The target is a DUF2922 domain-containing protein from Eubacteriales, possibly a single domain of the full protein. The site considered here spans a helix, largely hydrophobic strand residues and the neighbouring loops.

Target sequence: MALSSTKVVRLTFTTAVGKTFAITIDNPKEDLQLTEAMAAMNSIIASDIFLTPSGALTGIRDIKVIDTTTNDLYDPPQA

The binder is a nanobody (VHH) with three binding loops, CDR1 to CDR3.

Starting sequence: QVQLQESGGGLVQAGGSLRLSCAASGRTSSILIEGWFRQAPGKEREFVAAIDTIGGGTKYVDSVKGRFTISRDNSKNTVYLEMNSLKPEDTAVYYCGALSLYGDSGYGFNGADYWGQGTQVTVSS

Predicted complex (target, then binder):
């Protein structure tokens, strides 16, 4: 059996037309702080650089660290 | 931790072209926006161009639109600034900056979290 684990942070913003837009960042550091993530999101909002079909990013909606563990029980035989 | 290294500056005549490079190393997956800033003698550092690392969105200061192009090579973790139709007023030290998830929080949009050492661009008339 092979266990693998991936960890990502998902930063979700509100947009000008009232929808959401999310950015996913791989391999966040183990001790990512809320203040760090909020500061980065506020800087992204202020930069006004991200292209989104729903208009400009306007606020912070959600911040999640998503940790996924996969247990690979079978791989196909090689040819 | 992210380290940035600029290169490509130099002396060029007005109307000429230069290509600046900014190579990133360290925890580069945390970089969200990269860009170029410049500071002329006796002036405040000003924004020149930026590119997001996700969708490739770009932004330029009005004075360089149509003349400068920012691009990114993800395989090399390198951002480029192609500068064409250079003018003497483009003379400055050009700094590469990066906005990162793990940066120095608290100064947000006042500047990038990480900076390179700067590369001099001099445009003679």
């Amino acid at each position: 059996m092979a266990l693998s684990s991936t960890k990502v942070v998902r930063l979700t913003f509100t947009t000008a037309v009232g929808k959401t837009f999310a950015i996913t960042i791989d391999n966040p550091k183990e001790d990512l702080q809320l203040t760090e993530a909020m500061a980065a999101m506020n800087s992204i909002i202020a930069s006004d650089i991200f292209l989104t079909p729903s208009g400009a990013l306007t606020g912070i909606r959600d911040i999640k660290v998503i940790d996924t563990t996969t247990n690979d029980l079978y791989d196909p035989p090689q040819a | 931790q992210v380290q940035l290294q600029e290169s490509g500056g130099g002396l060029v005549q007005a109307g000429g072209s230069l290509r600046l490079s900014c190579a990133a190393s360290g925890r580069t997956s945390s970089i969200l926006i990269e860009g170029w800033f410049r500071q002329a003698p006796g002036k405040e550092r000003e924004f020149v161009a930026a590119i997001d690392t996700i969708g490739g969105g770009t932004k330029y200061v009005d004075s360089v639109k149509g003349r400068f192009t920012i691009s990114r090579d993800n395989s090399k973790n390198t951002v480029y600034l192609e500068m064409n139709s250079l003018k003497p007023e483009d003379t400055a030290v050009y700094y590469c900056g990066a906005l990162s998830l793990y940066g120095d929080s608290g100064y947000g949009f006042n500047g990038a979290d990480y900076w390179g050492q700067g590369t001099q661009v001099t445009v003679s008339s």

Numbering is sequential along each chain and follows no antibody scheme. All complexes are modelled, so the structures and binding outcomes are predictions, not measurements. Each design makes substitutions in the best nanobody so far, called the working design.

Design 1 combines Ser29Thr in CDR1, Thr58Ile in CDR2 and Phe109Met in CDR3. The starting nanobody cannot be placed reliably on the target, so the contacts of its residues are unknown. Predicted binding is about the same, and the placement stays uncertain.

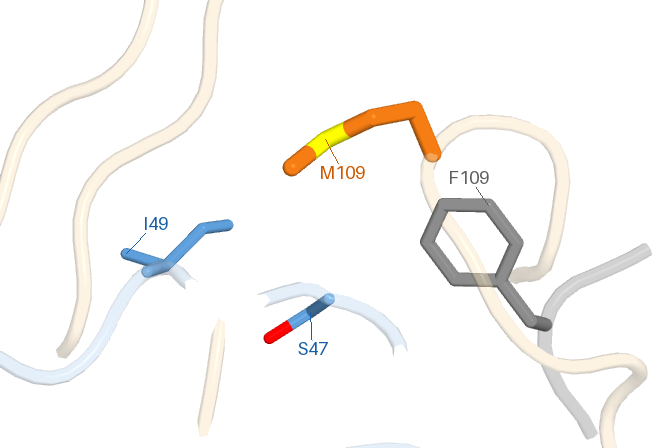
Phe109Met near target Ser47 and Ile49, with the old binder overlaid on the new pose, the old side chain gray, the new one orange and target residues blue. Here and below, any dashes link polar atoms that lie close in one sampled model; the text follows the consensus of the predictions, so the two can differ.

Design 2 adds one aromatic ring to CDR3 and removes another, through Asp104Tyr and Tyr107Gly. It is neither a better nor a poorer predicted binder. Tyr104 only grazes target Ala39, and Gly107 target Ser43, probably too lightly to matter.

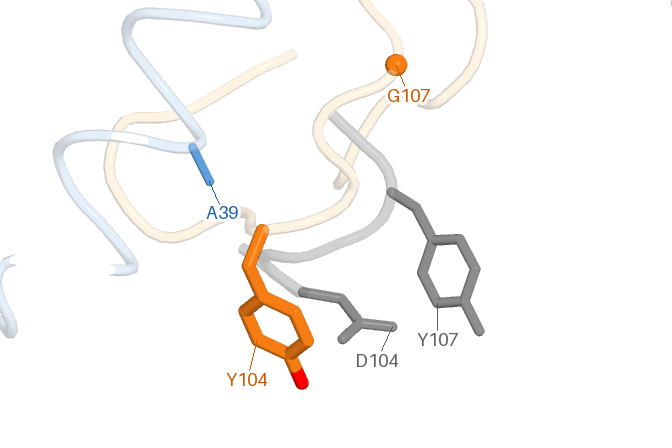
Asp104Tyr and Tyr107Gly with target Ala39.

Design 3 pairs Arg27His in CDR1 with Ile54Met in CDR2. The prediction is essentially unchanged, and no dependable binding mode emerges.

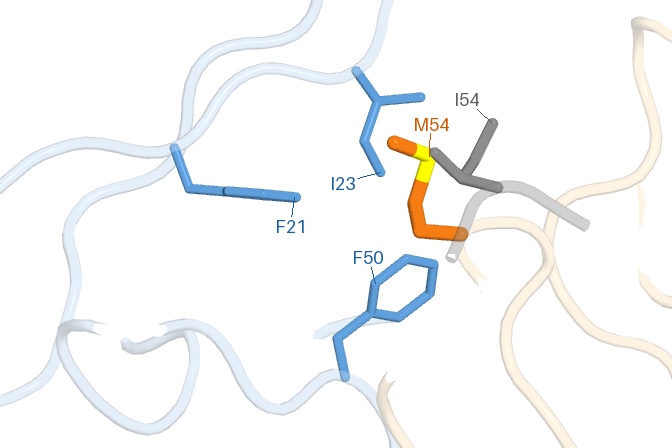
Ile54Met with target Phe21, Ile23 and Phe50.

Design 4 redistributes bulk along CDR3 with Tyr107Gly, Gly111Tyr and Ala112Asn. It is a comparable predicted binder to the start, again without a settled position.

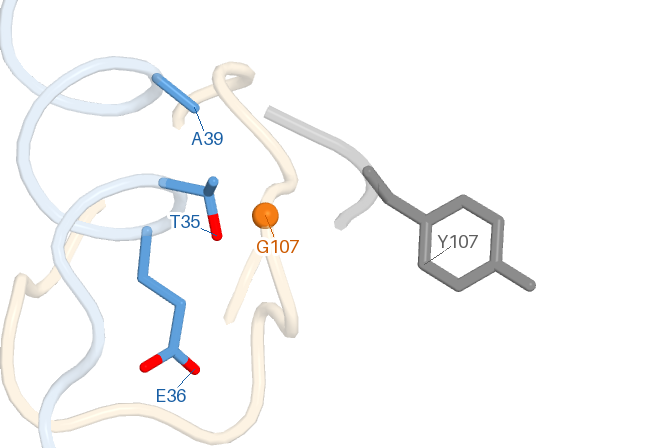
Tyr107Gly near target Thr35, Glu36 and Ala39, with the old binder overlaid on the new pose.

Design 5 puts a negative charge in CDR1 with Leu32Asp and an amide in CDR3 with Ser100Asn. The result is a poorer predicted binder. No contacts can be assigned, although losing the hydrophobic leucine is a plausible cost.

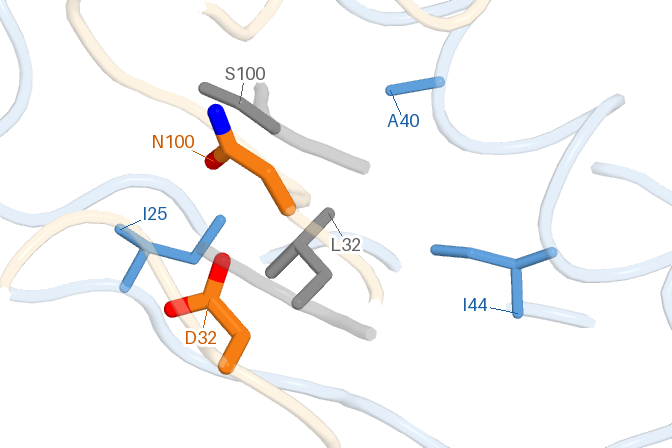
Leu32Asp and Ser100Asn with target Ile25, Ala40 and Ile44.

Design 6 introduces the opposite charge, Leu32Lys, alongside Tyr102Ile in CDR3. It too is a poorer predicted binder with an unresolved pose. Binder position 32 may disfavor charge of either sign, but neither design tests this alone.

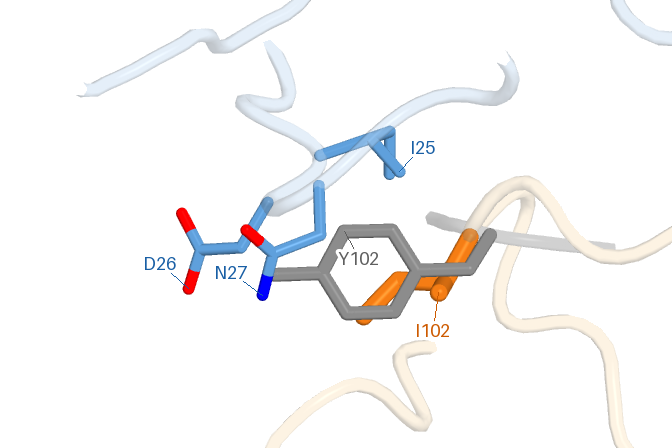
Tyr102Ile near target Ile25, Asp26 and Asn27, with the old binder overlaid on the new pose.

Design 7 places adjacent charges in CDR3 through Leu101Glu and Tyr102Arg. Predicted binding is poorer than for the start. Charged groups are costly to bury, but the pose is too uncertain to confirm that explanation.

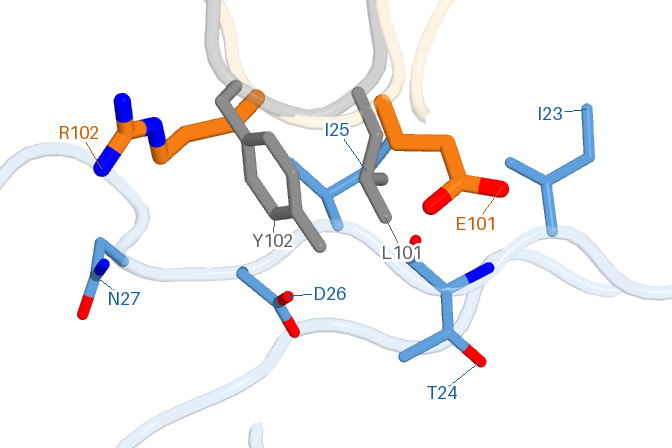
Leu101Glu and Tyr102Arg near target Ile23 through Asn27, with the old binder overlaid on the new pose.

Design 8 carries Leu101Gln and Ser105Phe, both in CDR3. This gives another poorer predicted binder with no trustworthy placement. Like design 7, it replaces Leu101 with a polar residue, suggesting that hydrophobicity matters there.

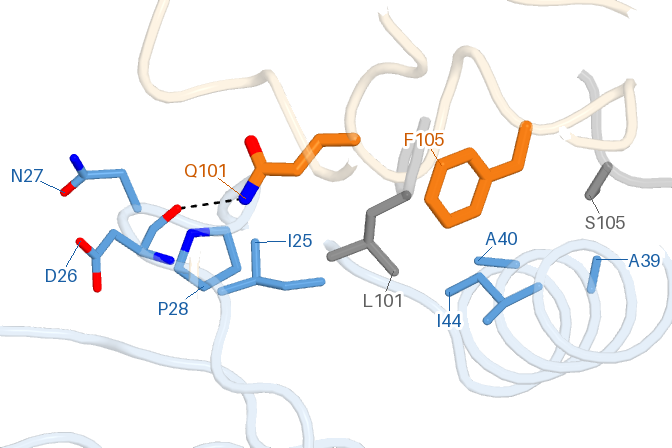
Leu101Gln and Ser105Phe with target Ile25 through Pro28, Ala39, Ala40 and Ile44.

Design 9 combines Gly55Leu in CDR2 with Asp104Tyr and Ser105Arg in CDR3. It is a better predicted binder and replaces the start as the working design. The pose is now defined: Leu55 rests against target Phe21 and Thr52, Arg105 meets target Ala40, and Tyr104 has no consistent partner. Leucine plausibly supplies a hydrophobic anchor that glycine cannot, though its contribution is not isolated.

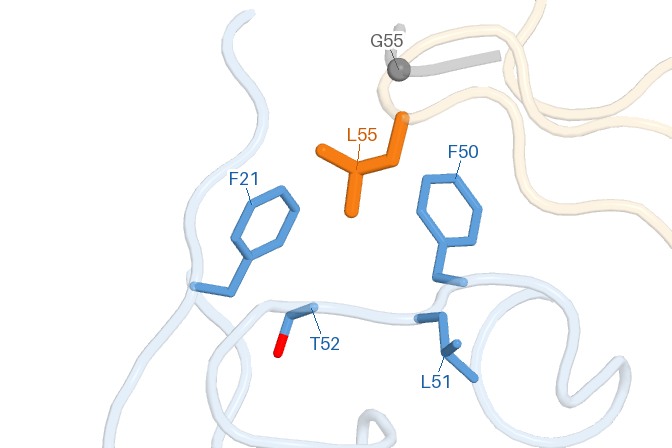
Gly55Leu with target Phe21, Phe50, Leu51 and Thr52.

Design 10 makes Gly57Asn in CDR2 and Tyr102Glu in CDR3. Beforehand, Gly57 only brushes target Ile49, while Tyr102 lies against target Pro28, Lys29 and Leu32 and hydrogen-bonds to the Lys29 backbone. A better predicted binder results, and both substitutions are carried forward. Asn57 covers target Ile49, Phe50 and Leu51 and hydrogen-bonds to the Leu51 backbone. Glu102 gives up target Leu32 but keeps the other contacts. The gain may come from the firmer hold on the target loop, from placing an acid beside target Lys29, or from both.

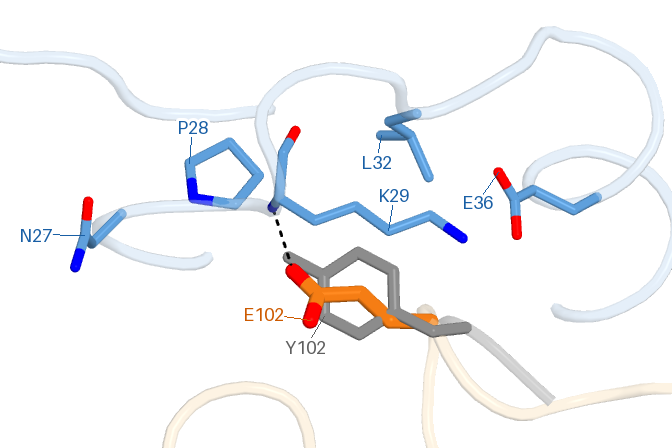
Tyr102Glu with target Asn27, Pro28, Lys29, Leu32 and Glu36.

Design 11 enlarges two CDR3 residues through Leu101Phe and Gly108Ile. Leu101 sits in a hydrophobic pocket of target Val9, Leu11, Ile25, Leu32 and Ala37, and Gly108 skims target Ser43 and Ala46. The design is a poorer predicted binder and is set aside. Phe101 keeps the pocket contacts and adds target Ala40, while Ile108 finds no stable partner. Binder Arg27 and Ile54 gain contacts, but Glu102 loses target Pro28 and its hydrogen bond to target Lys29, and binder Ser29 loses its bond to target Asp26. The added bulk seems to shift the interface instead of tightening it.

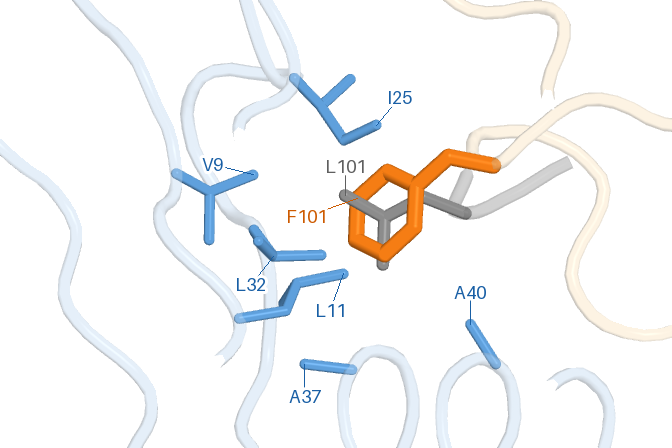
Leu101Phe with target Val9, Leu11, Ile25, Leu32, Ala37 and Ala40.

Design 12 introduces Arg27Gln in CDR1 and Asn57Met in CDR2. Arg27 hydrogen-bonds to the backbone of target Asn27, and Asn57 to that of target Leu51 while lying along the same loop. It is a far poorer predicted binder, and the defined pose is lost. Methionine's side chain cannot reproduce asparagine's hydrogen bond, a likely cost, although the shorter, uncharged Gln27 may also contribute.

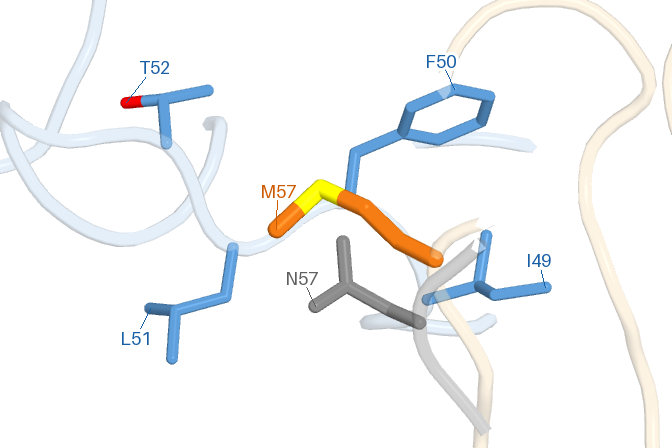
Asn57Met with target Ile49, Phe50, Leu51 and Thr52.

Design 13 alters CDR2 with Asp52Glu, Ile54Phe and Lys59His. Asp52 contacts target Phe50, Ile54 contacts target Ile23 and Phe50, and Lys59 leans on target Ile49 while hydrogen-bonding to the target Ser47 backbone. Predicted binding is far poorer, and the nanobody can no longer be placed reliably. Two larger side chains may crowd target Phe50, and histidine may lack lysine's reach, but these effects cannot be separated.

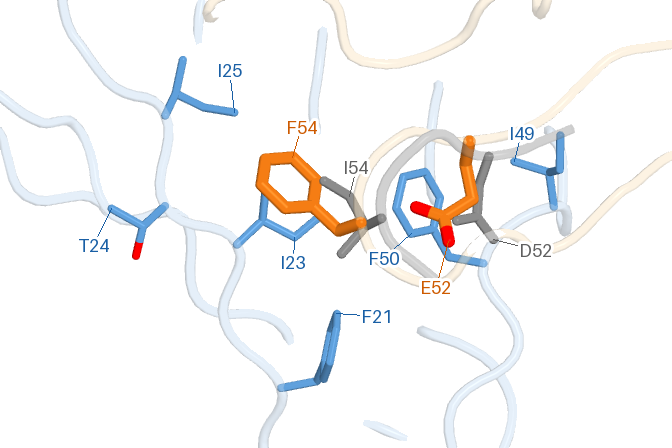
Ile54Phe and Asp52Glu with target Phe21, Ile23, Thr24, Ile25, Ile49 and Phe50.

Design 14 removes two CDR3 rings through Tyr104Ala and Tyr107Gly. Tyr104 has no lasting contact, and Tyr107 only grazes target Ser43. This is a better predicted binder and becomes the working design. Ala104 settles against target Ala39 and Ala40, Gly107 remains in marginal contact with target Ser43, and the backbone of binder Gly108 gains a hydrogen bond to that serine. Binder Ser29 loses its bond to target Asp26, and Glu102 its contact with target Pro28. Smaller residues probably let CDR3 approach the helix more closely. Tyr107Gly brings no gain in designs 2 and 4, so any benefit from it may depend on the surrounding sequence.

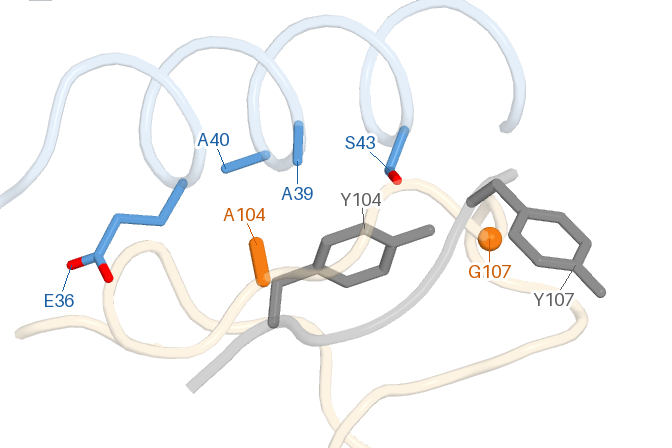
Tyr104Ala and Tyr107Gly with target Glu36, Ala39, Ala40 and Ser43.

Design 15 makes Leu99Thr, Gly106Phe and Phe109Leu in CDR3. Leu99 rests on target Ser43 and Ile44, while Gly106 lightly touches target Ala39 and Ser43, and Phe109 skims target Ser43, Ser47 and Ile49. The outcome is a far poorer predicted binder. Phe106 and Leu109 press on target Ala39 and Ser47 respectively, and binder Ser29 regains its hydrogen bond. However, Thr99 loses target Ile44 and scarcely reaches target Ser43, and the Gly108 hydrogen bond disappears. Lost hydrophobic packing and new bulk beside the helix could each be responsible.

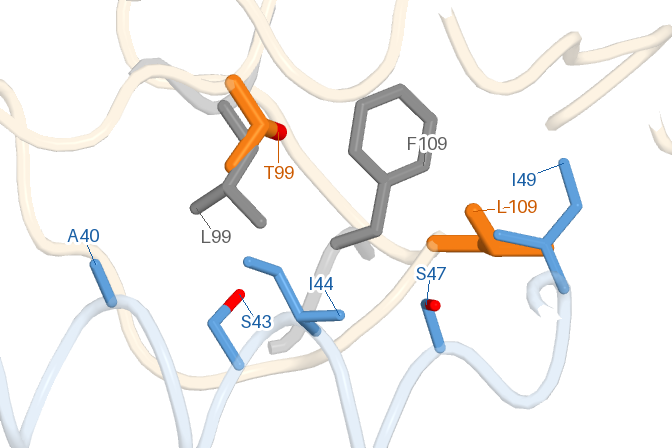
Leu99Thr and Phe109Leu with target Ala40, Ser43, Ile44, Ser47 and Ile49.

Design 16 pairs Leu101Val with Glu102Gln in CDR3. Leu101 fills the hydrophobic pocket, and Glu102 lies against target Lys29 and bonds to its backbone. The pair yields a poorer predicted binder. Val101 reaches only target Ile25 and Ala40, whereas Gln102 keeps the hold on target Lys29 and adds target Pro28, and binder Ser29 again bonds to target Asp26. An underfilled pocket is a likely cause, though removing the charge beside the lysine may also matter.

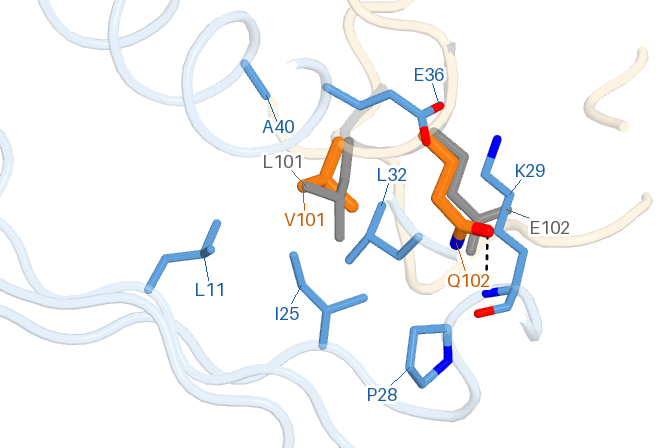
Leu101Val and Glu102Gln with target Leu11, Ile25, Pro28, Lys29, Leu32, Glu36 and Ala40.

Design 14 is the best overall, a far better predicted binder than the start, with a confidently modelled interface. Its net substitutions are Gly55Leu, Gly57Asn, Tyr102Glu, Asp104Ala, Ser105Arg and Tyr107Gly.

Final sequence: QVQLQESGGGLVQAGGSLRLSCAASGRTSSILIEGWFRQAPGKEREFVAAIDTILGNTKYVDSVKGRFTISRDNSKNTVYLEMNSLKPEDTAVYYCGALSLEGARGGGFNGADYWGQGTQVTVSS

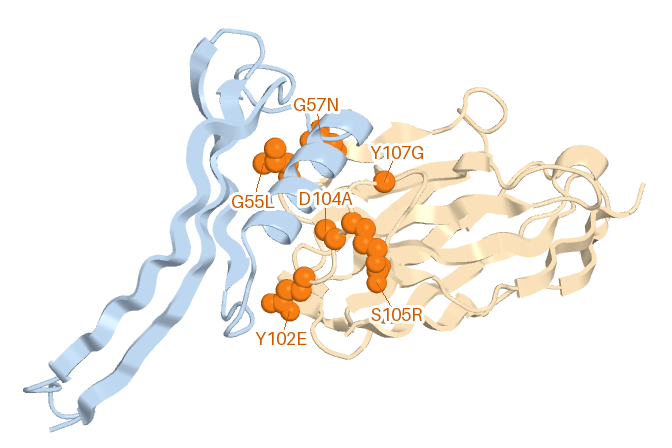
The final complex, with the target pale blue, the binder pale orange and side chains that differ from the start as orange spheres.

The predictions favor a binder that covers this target's hydrophobic surface with medium-sized aliphatic side chains, although every preference is inferred from substitutions made in groups. Leu101 fills the pocket around target Val9, Leu11 and Ile25. Binder Leu32, Ile33 and Leu99 surround target Ile44, while Ile54 and Leu55 cover target Phe21, Ile23 and Phe50, the last also met by binder Asp52. Around this core, the favored residues are polar ones able to reach the target backbone: binder Arg27, Asn57, Lys59 and Glu102 bond to target Asn27, Leu51, Ser47 and Lys29 respectively. Facing the helix, the predictions favor small residues at binder positions 104 and 106 to 108, with the Gly108 backbone bonded to target Ser43. They disfavor designs with charge at binder position 32, polar residues at 99 or 101, a larger or smaller side chain at 101, extra bulk beside target Phe50, or loss of the Asn57 hydrogen bond.